R75 stands out in this site on the target, a YCII-related domain-containing protein. This helical arginine meets L33, S50, Y52 and N59 of the starting nanobody, whose CDR3 pairs with the target strand from K79 to F83. All structures and binding effects here are computed, not measured.

Target sequence: MPYLVLCNDSFDGETLRNQYLQEHLKYIEDVLGKICVAGPTIKFGDQYSGSCFIYKTDELASAKKLLENDPYHMRGVYKSCSFVRFVPAAGNWIGGVTW

Starting nanobody: QVQLVESGGGVVQPGRSLRLSCAASGSLSGIILVGWYRQAPGKQRELVASIYVGGRAGNYADSVKGRFTISRDNSKNTMYLQMNSLKPEDTAVYYCYALKSLDEDEYTIEQENYWGQGTQVTVSS

Numbering runs sequentially along each chain and follows no antibody scheme.

## Design 1

The binder changes Y to F at positions 52 and 107. In CDR2, Y52 lies against target M74 and R75, hydrogen-bonding to the latter; in CDR3, Y107 meets target L60 and pairs backbones with F83. The predicted effect on binding is favorable, making this the current lead. Only the bond to R75 disappears, suggesting that the rings matter more than their hydroxyls.

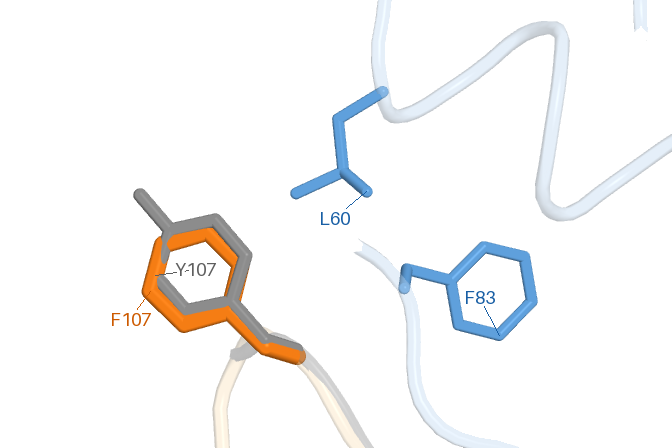
Y to F at position 107 beside target L60 and F83, with the old side chain gray, the new orange and target residues blue. Dashes in these pictures mark polar contacts in a single prediction; the text counts only contacts that most of the models share.

## Design 2

L to V at position 33 shortens a CDR1 residue that grazes target M74 and R75. In the model, this strongly disfavors binding. No reliable pose emerges, and the leucine's light contacts do not explain why.

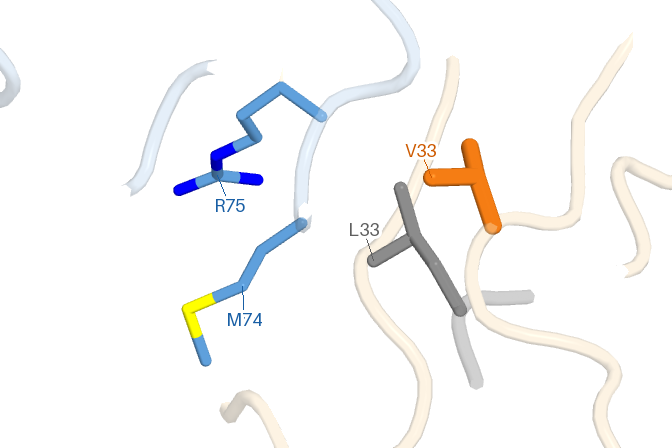
L to V at position 33, near target M74 and R75.

## Design 3

E to R at position 110 reverses a CDR3 charge resting on target S80. Predicted binding moves upward, and the substitution is kept. The arginine only brushes target K79 and S80, and binder Q111 loses a hydrogen bond to K79, so the contacts leave the gain unexplained.

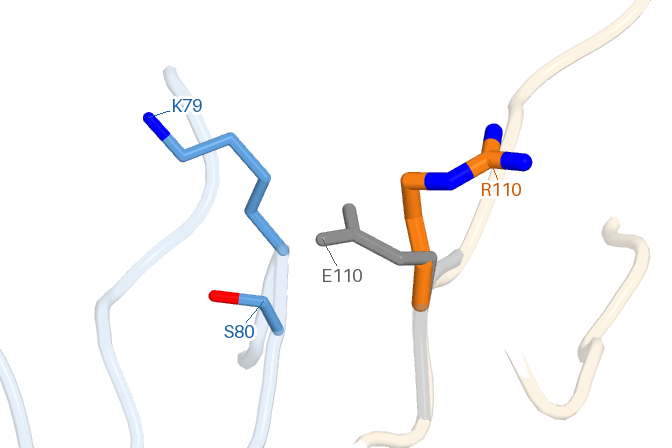
E to R at position 110, near target K79 and S80.

## Design 4

N to K at position 113 replaces a CDR3 residue with no lasting target contact. The complex is expected to be more stable, and the lysine stays. It forms a salt bridge with target D12, hydrogen-bonds to S10 and the G76 backbone, and rests against G76. These gains probably outweigh binder S50's lost bond to target R75.

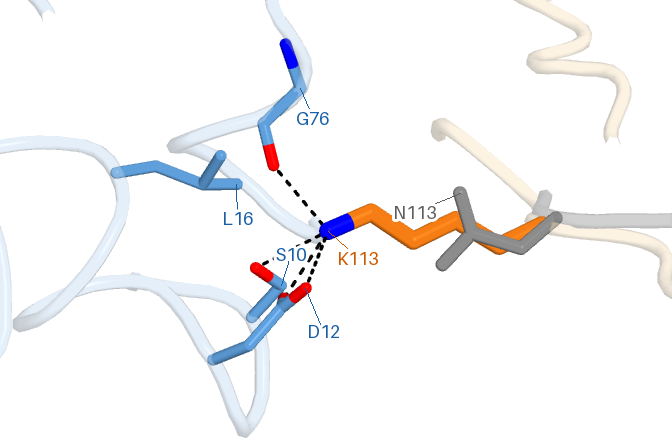
N to K at position 113, with target S10, D12, L16 and G76.

## Design 5

S to D at position 101 alters a CDR3 serine grazing target H73, while K to N at position 113 replaces the partner of target S10, D12 and G76. Estimated affinity is lower than the current lead's. The lysine's contacts vanish, as does binder D103's bridge to target K64. D101 bonds to target H73 but sits near E68, so repulsion may also contribute.

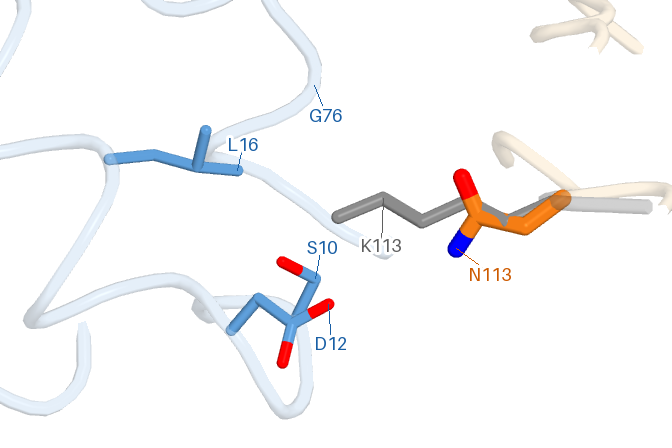
K to N at position 113, with target S10, D12, L16 and G76.

## Design 6

CDR3 takes D to N at position 103 and T to P at position 108. D103 bridges to target K64 near the like-charged E68; T108 skims target C81 and S82. The computed effect is strongly unfavorable. The binder cannot be placed reliably, perhaps because proline distorts the segment pairing with the target strand.

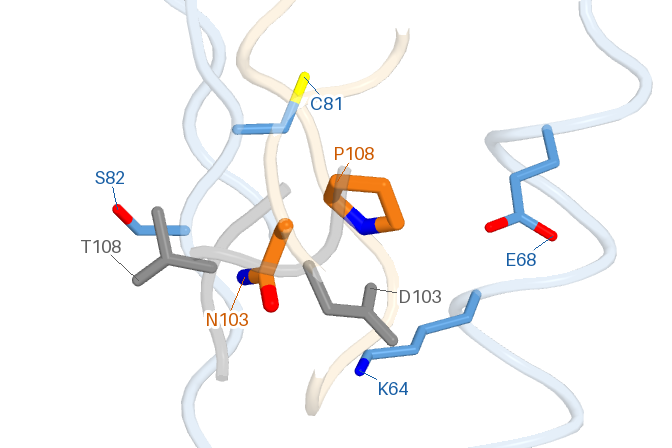
D to N at position 103 and T to P at position 108, overlaid on the earlier pose with target K64, E68, C81 and S82.

## Design 7

K to D at position 113 reverses the charge facing target S10, D12 and G76. This is predicted to disfavor binding. The aspartate finds no steady partner, probably being too short and repelled by target D12.

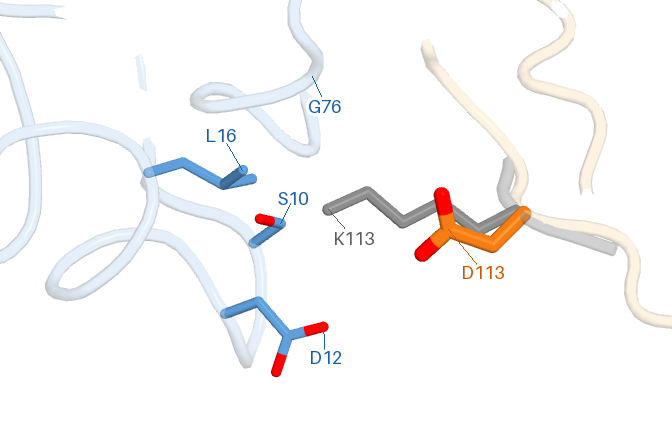
K to D at position 113, with target S10, D12, L16 and G76.

## Design 8

D to N at position 103 now comes alone, neutralizing the salt-bridge partner of target K64. Modelled binding moves neither up nor down appreciably, and the current lead stands. Asparagine hydrogen-bonds to K64, and relief from target E68's charge may offset the lost bridge. This implicates the proline in design 6.

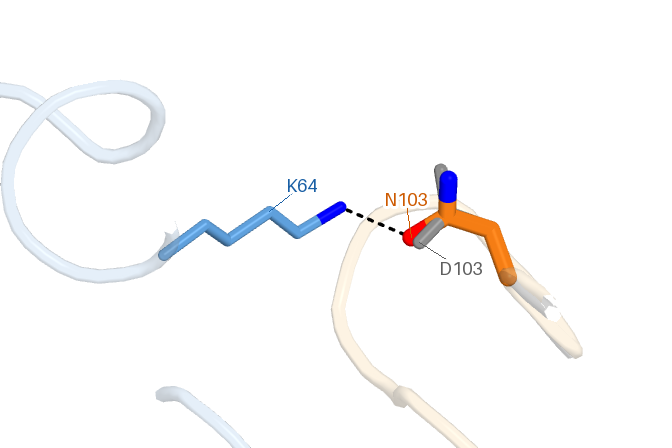
D to N at position 103, beside target K64.

## Design 9

CDR2 takes A to P at position 57 and N to D at position 59. A57 has no steady contact, while N59 brushes target Y20 and R75. With both, the complex is predicted to be more stable, and both carry forward. D59 hydrogen-bonds to target Q19 and Y20, and P57 grazes target R75. Binder R56 now meets target M74, and the binder's G58 backbone bonds to R75, suggesting a better-seated loop.

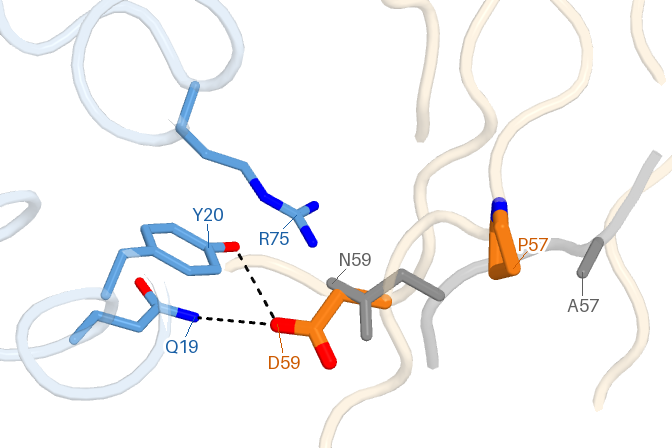
N to D at position 59 and A to P at position 57, with target Q19, Y20 and R75.

## Design 10

S to N at position 101 accompanies F to Y at position 107. S101 hydrogen-bonds to target H73, and F107 contacts target L60 and F83. Estimated affinity falls below the current lead's. Tyrosine keeps those contacts, but N101 merely grazes H73 and binder D103 loses its salt bridge. Asparagine may fit poorly, though neither substitution is isolated.

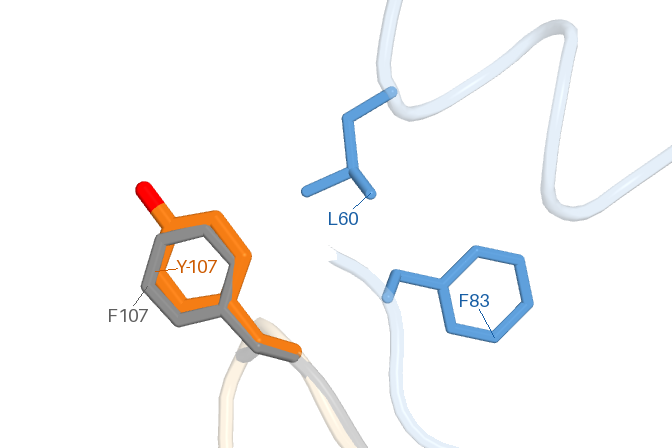
F to Y at position 107, beside target L60 and F83.

## Design 11

I to A at position 109 joins R to N at position 110. I109 lies against target K64, E68 and F83 and pairs backbones with C81; R110 skims target K79 and S80. The predicted effect is very unfavorable. No dependable pose results, plausibly because alanine lacks the bulk to anchor the strand, although asparagine may share responsibility.

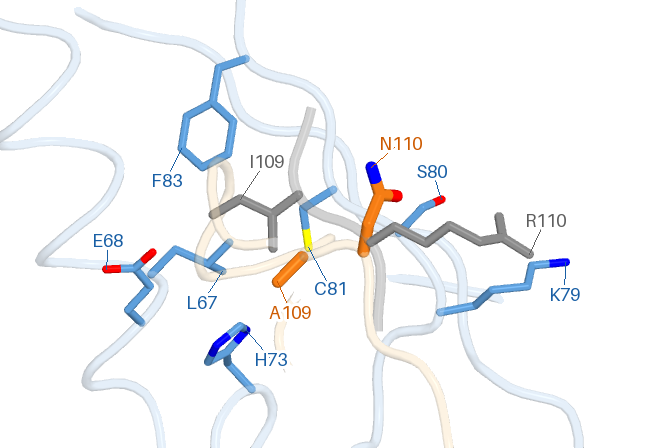
I to A at position 109 and R to N at position 110, overlaid on the earlier pose near target E68, K79, S80, C81 and F83.

## Design 12

S to G at position 50 trims a CDR2 residue grazing target R75, and S to W at position 101 enlarges a hydrogen-bond partner of target H73. Together they strongly disfavor binding in the model. Tryptophan bonds to the H73 backbone and spreads over target H73, Y78, K79 and C81, while glycine loses contact. Crowding or a loosened CDR2 may outweigh the added packing.

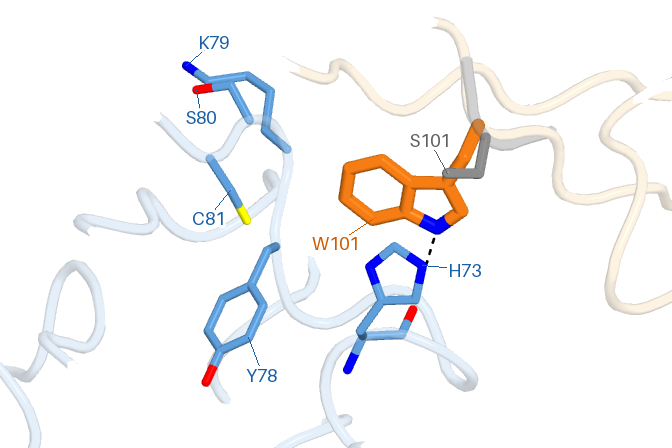
S to W at position 101, among target H73, Y78, K79, S80 and C81.

## Design 13

F to Y at position 52 comes with L to G at position 99, in CDR3. F52 covers target M74 and R75; L99 meets target R75 and G76. Predicted binding moves sharply downward. Tyrosine adds hydrogen bonds to target E23 and R75, but glycine loses the leucine's packing and several CDR2 contacts lapse. A cavity at position 99 is a plausible cause.

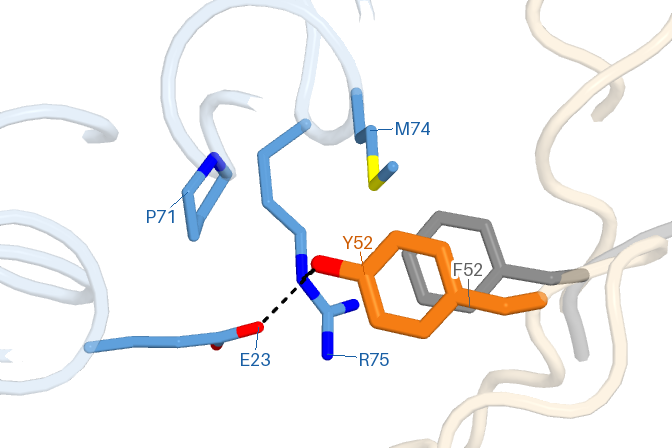
F to Y at position 52, with target E23, P71, M74 and R75.

## Design 14

D to N at position 59 and K to N at position 113 neutralize the partners of target Q19 and Y20 and of target S10, D12 and G76, respectively. The complex is expected to be less stable. N59 holds only Y20 and N113 holds nothing, so lost polar contacts probably explain the decline.

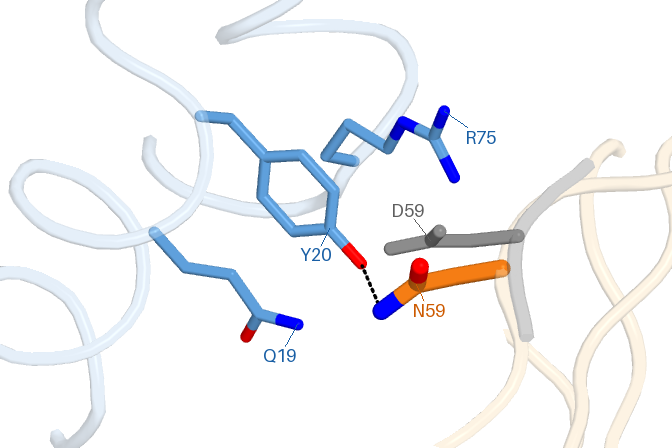
D to N at position 59, with target Q19, Y20 and R75.

## Design 15

G to D at position 54 changes a CDR2 residue without steady contacts. Q to N at position 111 shortens a CDR3 residue that touches and hydrogen-bonds to target H73 and pairs backbones with K79. Estimated affinity is higher, and this becomes the current lead. N111 keeps the pairing, leans on K79 and bonds to the target's Y78 backbone, while D54 stays unengaged. The shorter amide may suit the strand, but neither substitution is tested alone.

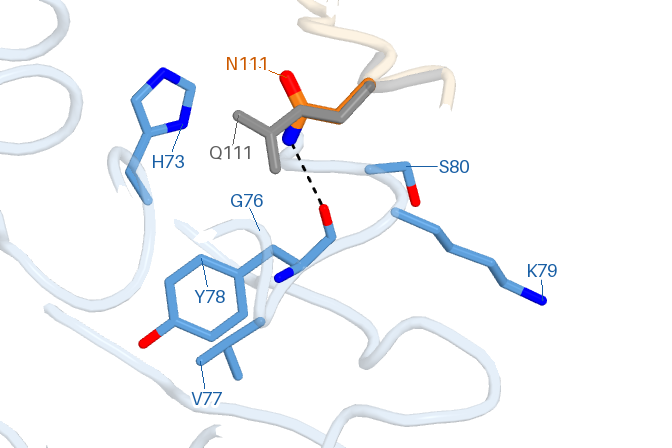
Q to N at position 111, near target H73, Y78 and K79.

## Design 16

I to G at position 32 removes a CDR1 side chain resting on target M74, and D to N at position 59 alters the partner of target Q19 and Y20. The computed effect is strongly unfavorable. Glycine leaves M74, N59 bonds only to Y20, and binder G58 releases target R75. Both hydrophobic and polar losses may count.

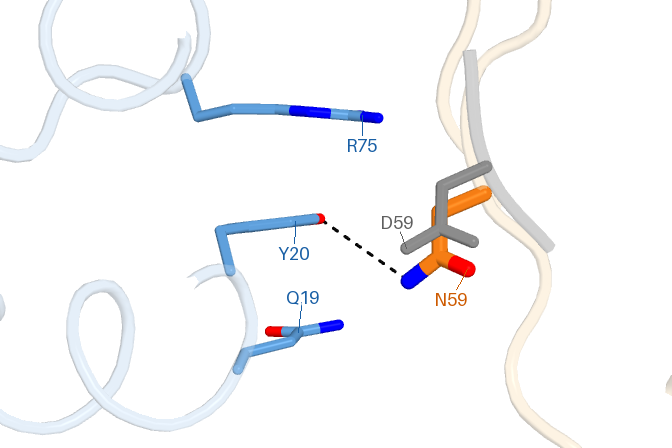
D to N at position 59, near target Q19, Y20 and R75.

## Design 17

L to N at position 99 puts an amide where leucine rests on target G76. This is predicted to disfavor binding. Asparagine only skims target M74, R75 and G76, which, together with the glycine variant, suggests a need for nonpolar bulk.

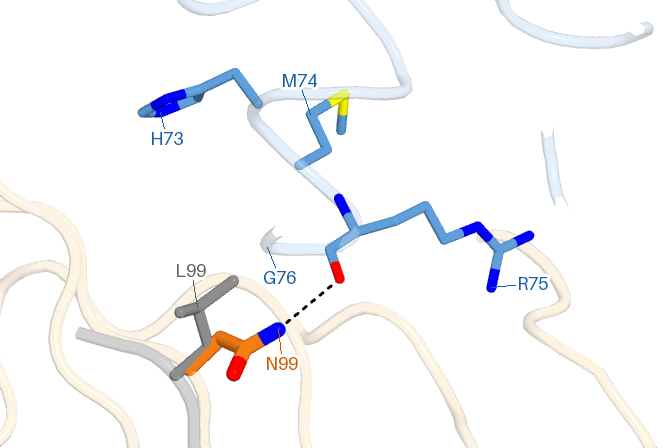
L to N at position 99, with target H73, M74, R75 and G76.

## What the predictions favor

Design 15 is the best overall, predicted to bind far better than the starting nanobody. It carries the substitutions of designs 1, 3, 4, 9 and 15.

Final sequence: QVQLVESGGGVVQPGRSLRLSCAASGSLSGIILVGWYRQAPGKQRELVASIFVDGRPGDYADSVKGRFTISRDNSKNTMYLQMNSLKPEDTAVYYCYALKSLDEDEFTIRNEKYWGQGTQVTVSS

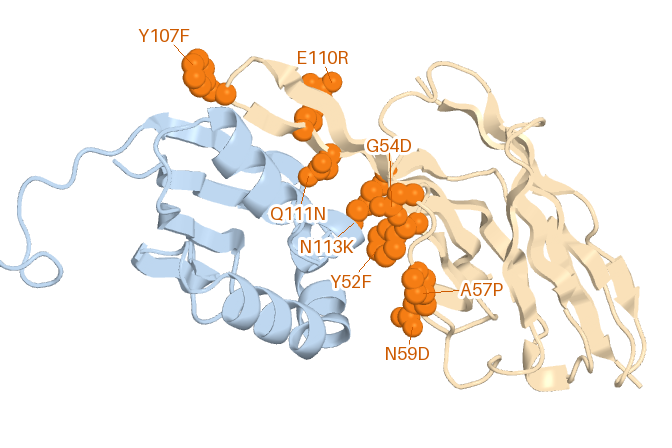
The final complex, with the target pale blue, the binder pale orange and side chains that differ from the start as orange spheres.

The predictions favor hydrophobic binder residues around target M74, R75 and G76: I32, L33, F52 and L99. Along the target strand, they favor backbone pairing through binder positions 107, 109 and 111, which carry an aromatic ring, a bulky aliphatic group and a short amide. Lysine at binder position 113, reaching target D12, is the best-supported charged contact, and aspartate at 59 appears to suit target Q19 and Y20. Serine at binder position 101 and arginine at 110 fare well, while 103 accepts aspartate or asparagine.

The predictions argue against shrinking the hydrophobic side chains, placing an acid at 113 or introducing proline at 108. Bulk at 101 is also suspect, though, like several of these preferences, that rests on paired substitutions.